# Editing a minibinder against a Vagococcus DUF1828 protein

The binder covers a surface of strands and neighbouring loops on a DUF1828 domain-containing protein from Vagococcus. One part is polar, with serine and threonine among charged residues, and another exposes leucine, valine and proline. All structures and outcomes here are computed predictions, and none is a measurement.

Target sequence: MTYAELLLLSDHYDDEKEFLGDGYFRLRQKDGQHYELAYLKADACGTTSVNPQITVEVIDKKVRAVSLLDLFSTPVRNISESEATETLLEQELVALVLKFKAAKDL

Starting binder, 77 residues: GLFEELFDEKFFEYIADNLLPELKDYYKEKGISEEEARSIIREFYIKIIKNQGEDLDLEQLLEKLKKVLKEVIENLN

Co-folded model of the target and the binder:
Amino acid sequence: MTYAELLLLSDHYDDEKEFLGDGYFRLRQKDGQHYELAYLKADACGTTSVNPQITVEVIDKKVRAVSLLDLFSTPVRNISESEATETLLEQELVALVLKFKAAKDL
Amino acid sequence: GLFEELFDEKFFEYIADNLLPELKDYYKEKGISEEEARSIIREFYIKIIKNQGEDLDLEQLLEKLKKVLKEVIENLN
Repeated sequence: MTYAELLLLSDHYDDEKEFLGDGYFRLRQKDGQHYELAYLKADACGTTSVNPQITVEVIDKKVRAVSLLDLFSTPVRNISESEATETLLEQELVALVLKFKAAKDL
Repeated sequence: GLFEELFDEKFFEYIADNLLPELKDYYKEKGISEEEARSIIREFYIKIIKNQGEDLDLEQLLEKLKKVLKEVIENLN
């Protein structure tokens, strides 16, 4: 994910989830360096769960995935950055960014 | 604020004290201590309340935490 892509998505999404097609999209700034991108699905309990939520860190206009939370999948996924998870987190971020772009023809 | 922090901690202890006795046979058979089970519940309590799409009632929260505890323990061993 590029910094330009993060700015583009931030102009089209916000911290209130938005239903688009078959699920919800949310983008929220957690602090000056961290953003959360989430796709959420309705579950059998009548609530919505992240599927997934990816946290990115922004330093010097460089964006990297630092964690993933998935409370919808079975089993749940709670992934922190490490040498072993770096590639997985970046692959998941690419997929999630494509979902955000496709949902609004960006 | 301060009241939100105190309420969250106090509410978490209430949640854990209701869940841990119910799941005692389960986590003990898997070789998990009560302290380890409580730590898992605490982590996911925080993640659930911060990241769900809406506020949860007590019953929904307990149900989600039961599911999470079982799934996390199963993937440890």

The binder meets this surface with helix 2, helix 3 and the loop between them. Each design is built on and compared with the baseline, the best design so far. Target residues are always marked as such, and all others belong to the binder.

## Design 1: F44E + K47Q + E71Y

With F44E + K47Q + E71Y in place, predicted binding falls sharply. In the baseline, F44 rests on target L71, V76 and N78, K47 on target L69 and N78, and E71 on target P75. The variant cannot be placed reliably. A charge on the nonpolar patch may be costly, but no edit is isolated, and all three are dropped.

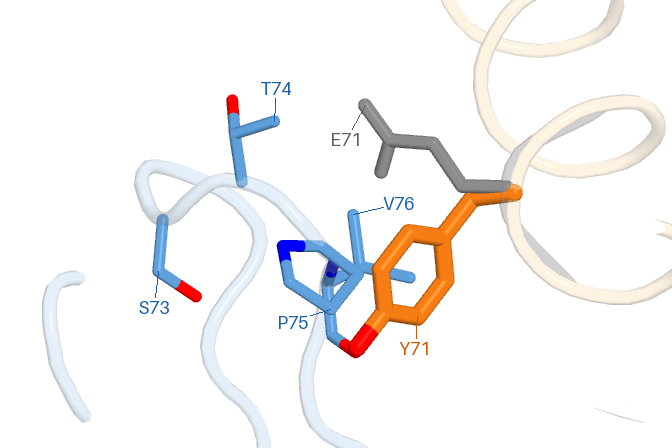
E71Y overlaid on the baseline pose near target P75 and V76, with the old side chain gray, the new one orange and target residues blue. Each close-up shows one of several predicted models, with close polar atoms joined by dashes; the text goes by what most predictions agree on, which may be fewer bonds.

## Design 2: Q52E

Modelled binding of the target deteriorates after Q52E. Loop residue Q52 hydrogen-bonds to target S49 and, through its backbone, to target R26. Glutamate loses both bonds and only grazes target T47, T48 and S49, suggesting that this spot prefers a neutral amide. Q52 stays.

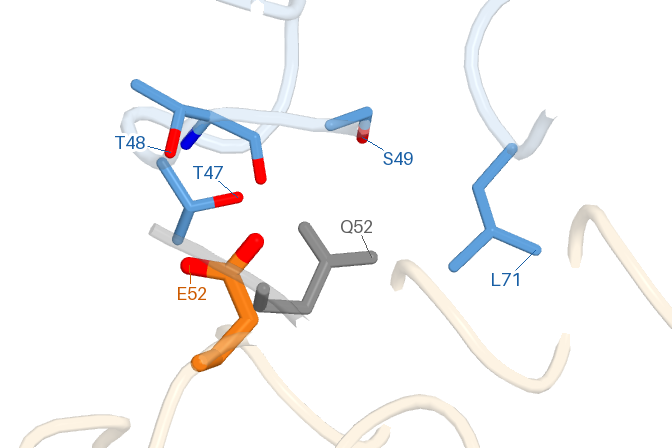
Q52E beside target T47, T48, S49 and L71.

## Design 3: E71D

Note on E71D: predicted binding goes up substantially. The shorter acid on helix 3 still touches target P75 and hydrogen-bonds to the target V76 backbone, and now packs against that valine too. K67 gains a hydrogen bond to target T74. A shorter reach may let the helix settle against this target loop. E71D enters the baseline.

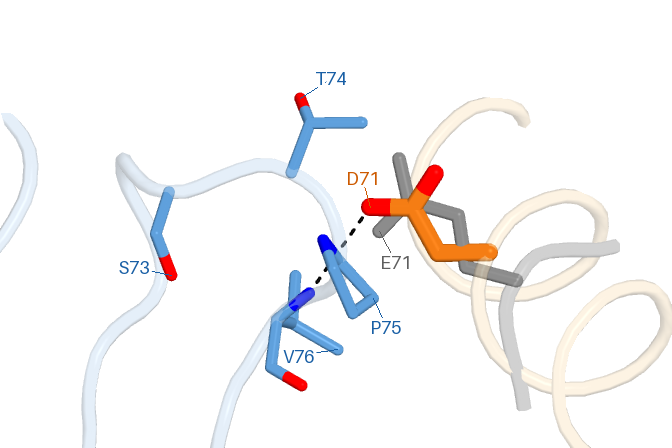
E71D beside target S73, T74, P75 and V76.

## Design 4: Q52E

With Q52E on the new baseline, computed binding falls steeply. The bonds to target R26 and S49 disappear again, and E54 loses its packing on target T47 and its bond to the target T48 backbone. The disturbance seems to spread along the binder loop. The edit is dropped.

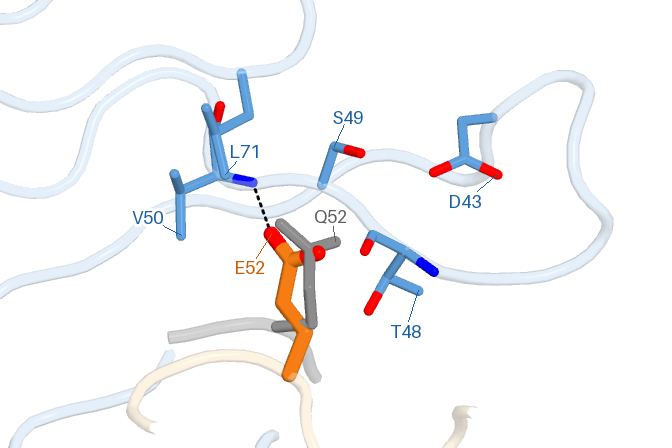
Q52E with target D43, T48, S49, V50 and L71.

## Design 5: I49V

Predicted binding deteriorates greatly after I49V. Neither side chain keeps a contact with the target, yet N51 comes off target L69 and E54 loses a hydrogen bond to target T48. Isoleucine may support the end of helix 2 within the binder, so the effect looks indirect. I49 stays.

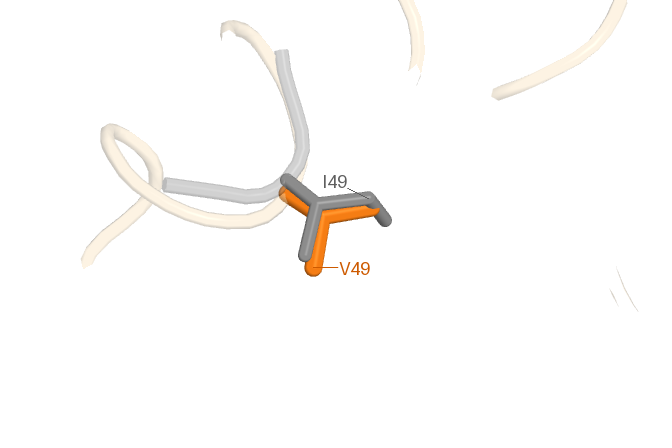
I49V, with no target residue near enough to draw.

## Design 6: E43L

Note on E43L: expected binding goes far down. E43 on helix 2 hydrogen-bonds to target N78, which leucine can only brush. N51 also loses its bond to target R28. The target's amide appears to need a polar partner, and E43 is retained.

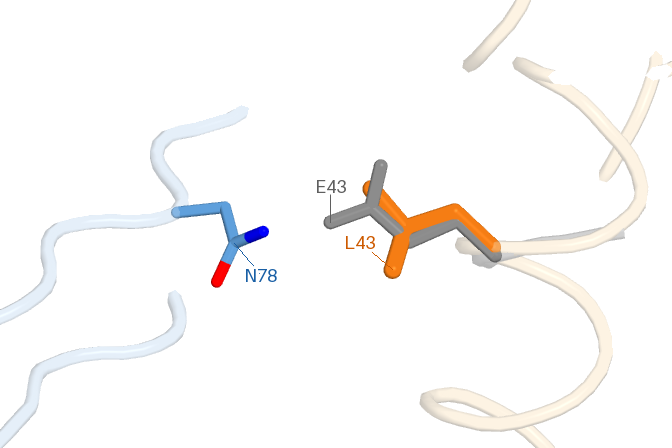
E43L beside target N78.

## Design 7: I48N

With I48N in place, modelled binding falls heavily. I48 on helix 2 only skims target L71, and the asparagine variant has no dependable placement. So light a contact does not explain the loss, though asparagine's poor fit to helices may contribute. The baseline stands.

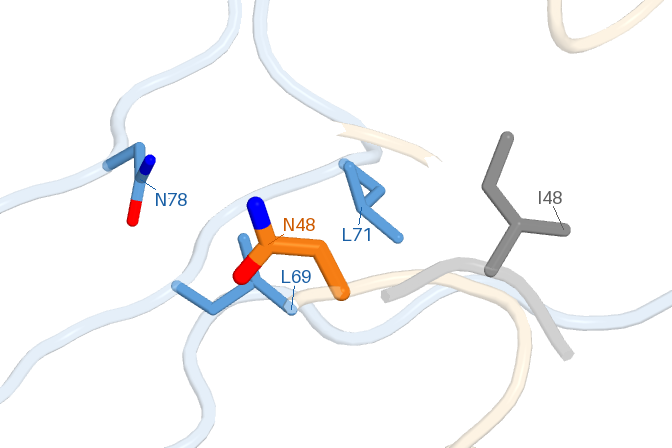
I48N overlaid on the baseline pose near target L69, L71 and N78.

## Design 8: N51A

Predicted binding of the target improves after N51A. At the end of helix 2, asparagine hydrogen-bonds to target R28 and Q53 and lies against target L69. Alanine gives these up, keeps the backbone bond to target R26 and packs against target V50. A compact fit may be worth more here than the polar bonds. N51A is carried forward.

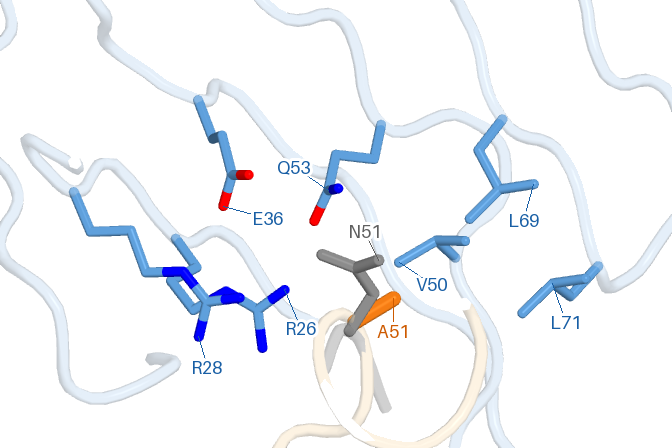
N51A among target R26, R28, V50, Q53 and L69.

## Design 9: Q52Y + K64A + K67Q

Note on Q52Y + K64A + K67Q: computed binding goes down sharply. In the baseline, Q52 bonds through its backbone to target R26, K64 forms a salt bridge with target D43 and bonds to target T47, T48 and S49, and K67 bonds to target S73 and T74. The variant's position is uncertain. Losing the K64 network is a plausible cause, but the edits cannot be separated. None is kept.

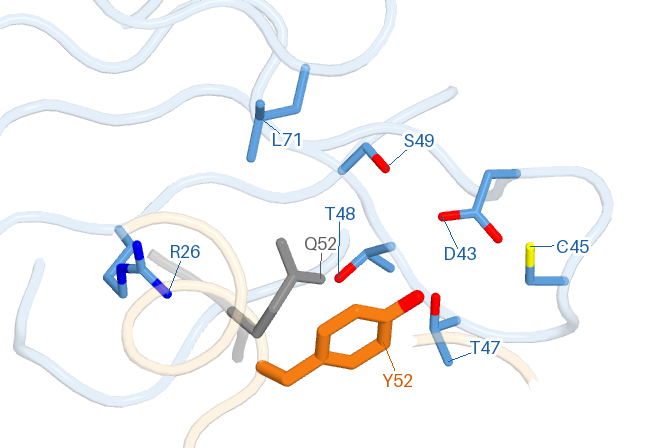
Q52Y overlaid on the baseline pose near target R26, D43, T48 and S49.

## Design 10: Q52E

With Q52E alongside A51, predicted binding falls a long way. Glutamate now touches target S49 and L71 and bonds to the target V50 backbone, but the bond to target R26 goes. A51 leaves target V50, and E54 loses its salt bridge to target K17 and its packing on target T47. The new contacts apparently cannot offset these losses, and Q52 remains.

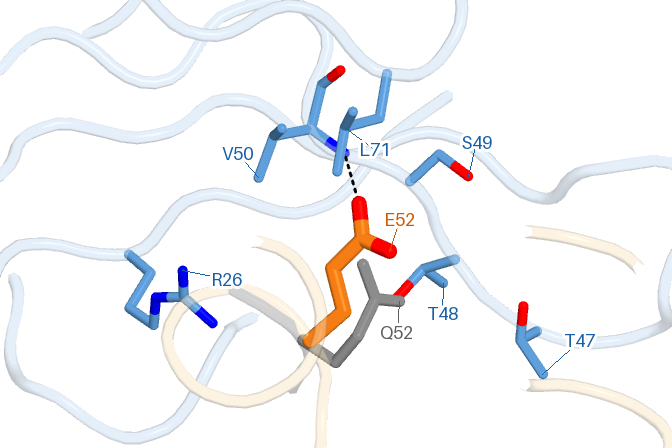
Q52E near target R26, S49, V50 and L71.

## Design 11: Y26L

Modelled binding improves after Y26L. This helix 1 position has no lasting target contact with either residue. Elsewhere, K47 gains a bond to target N78, E54 packs against target T48 and V68 against target L71, while Q60 and K67 lose hydrogen bonds. Leucine may alter how the helices sit together. Y26L joins the baseline.

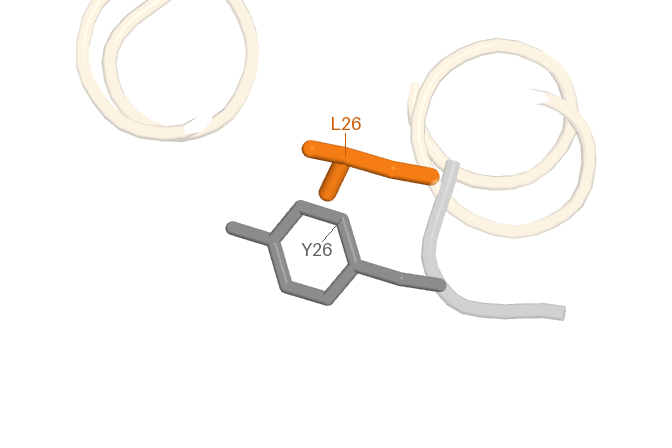
Y26L, with no target residue within drawing range.

## Design 12: F44Y

Note on F44Y: predicted binding goes down. F44 on helix 2 lies against target L71 and N78. Tyrosine adds a hydrogen bond to target N78 but leaves target L71, and contacts around the binder loop rearrange. The nonpolar contact seems the more useful one. F44 stays.

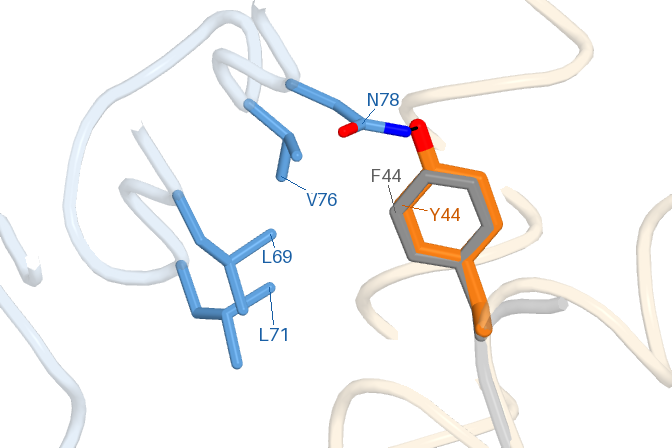
F44Y beside target L69, L71, V76 and N78.

## Design 13: K47L + I48T + K67R

With K47L + I48T + K67R in place, expected binding rises. L47 gives up lysine's contacts with target N78 but stays on target L69, a natural nonpolar partner. Binder T48, like isoleucine, only grazes target L71. R67 reaches the target L71 backbone with a hydrogen bond, whereas K67 has no stable partner. F44 and V68 also gain packing on target V76. All three edits are carried forward, their separate shares unknown.

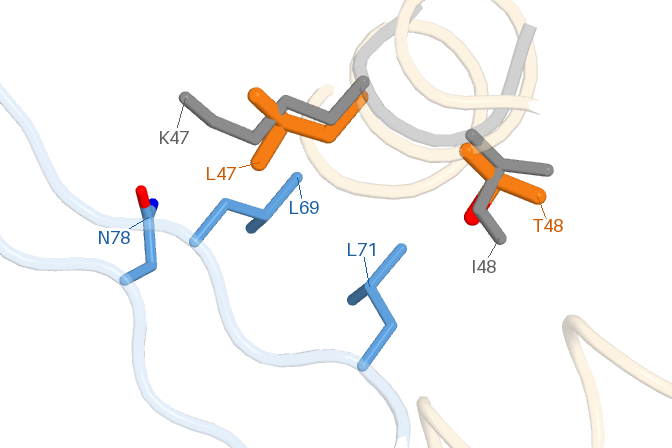
K47L + I48T near target L69, L71 and N78.

## Design 14: K64E

Computed binding deteriorates severely after K64E. From helix 3, lysine pairs with target D43, rests on target C45 and hydrogen-bonds to target T47, T48 and S49. No reliable complex emerges with glutamate, which probably repels the aspartate and cannot replace lysine as a hydrogen-bond donor. K64 is retained.

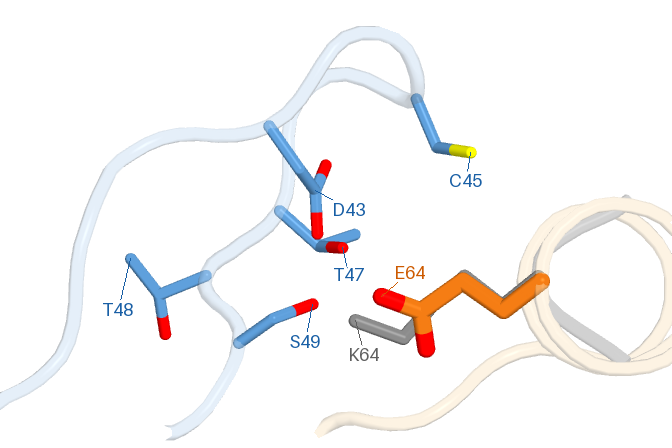
K64E overlaid on the baseline pose near target D43, C45, T47, T48 and S49.

## Design 15: E4W + T48M + G53E

Note on E4W + T48M + G53E: modelled binding goes down. Position 4 stays out of steady contact, M48 packs against target L71, and E53 trades glycine's backbone bond to target K17 for a salt bridge with target R28. Meanwhile F44 leaves target V76, and Q52 loses its bond to target R26. The losses may outweigh the gains, though no single edit can be blamed. The baseline is unchanged.

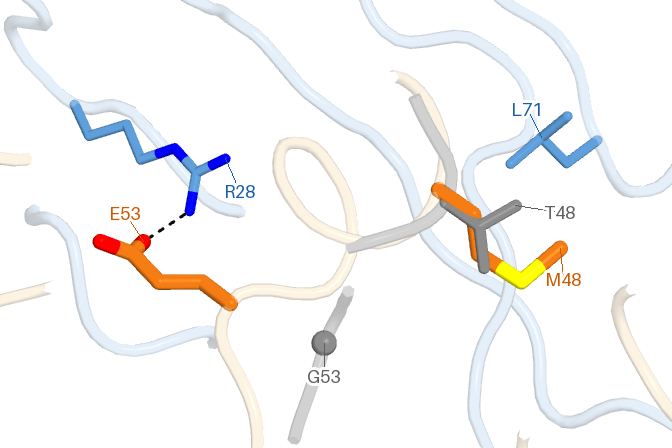
G53E + T48M near target R28 and L71, with the old binder overlaid on the new pose.

## Design 16: A51M

With A51M in place, predicted binding falls sharply. Methionine keeps the backbone bond to target R26 but lies on target Q53 and L69 in place of target V50. Q52, G53 and E54 each lose a contact, as if the added bulk displaces the loop. A51 stays.

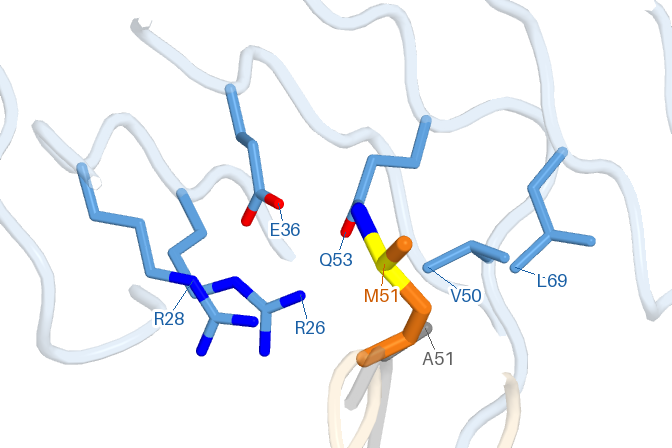
A51M among target R26, V50, Q53 and L69.

## Design 17: K50M

Expected binding of the target deteriorates after K50M. This helix 2 position keeps its backbone bond to target R28, so its own contacts do not explain the result. Further along, G53 loses its bond to target K17, and E54 loses contacts with target T47 and T48. The edit is dropped.

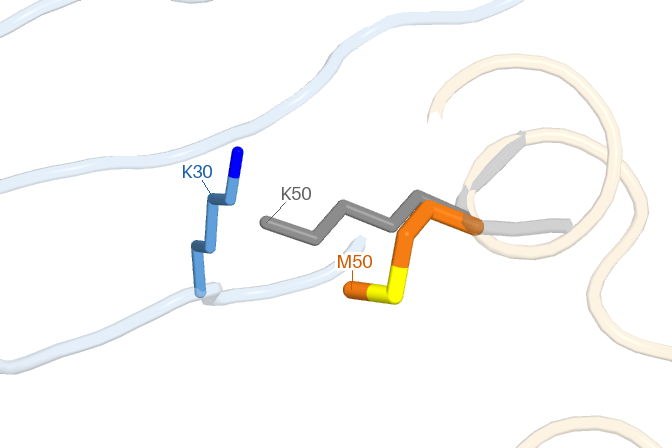
K50M beside target K30.

## The final binder

Design 13 is the best overall, carrying Y26L + K47L + I48T + N51A + K67R + E71D. It is predicted to bind far better than the starting binder, and its interface is modelled with confidence.

Final sequence: GLFEELFDEKFFEYIADNLLPELKDLYKEKGISEEEARSIIREFYILTIKAQGEDLDLEQLLEKLKRVLKDVIENLN

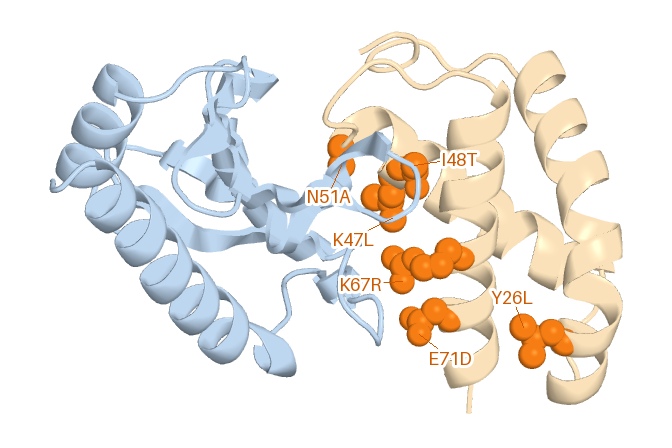
The whole final complex, with the target pale blue, the binder pale orange and side chains that differ from the start as orange spheres.

## What this target wants

Around the nonpolar patch of target L69, L71, P75 and V76, the predictions favor phenylalanine at 44 and the short aspartate at 71, with L47, V68 and V72 supplying further packing. At its edge, they favor a hydrogen-bonding residue at 43 for target N78. L47, binder T48 and R67 are supported only as a set.

On the polar side, the predictions favor lysine at 64 against target D43, a small alanine at 51 and neutral glutamine at 52, in a loop arrangement that keeps G53 and E54 against target K17 and E54 against target T47 and T48. Away from direct contact, they prefer leucine at 26 and isoleucine at 49.

They disfavor glutamate at 52 or 64, methionine at 50 or 51, leucine at 43, tyrosine at 44 and asparagine at 48. An added contact tends not to improve predicted binding when the binder loop loses its hold in exchange.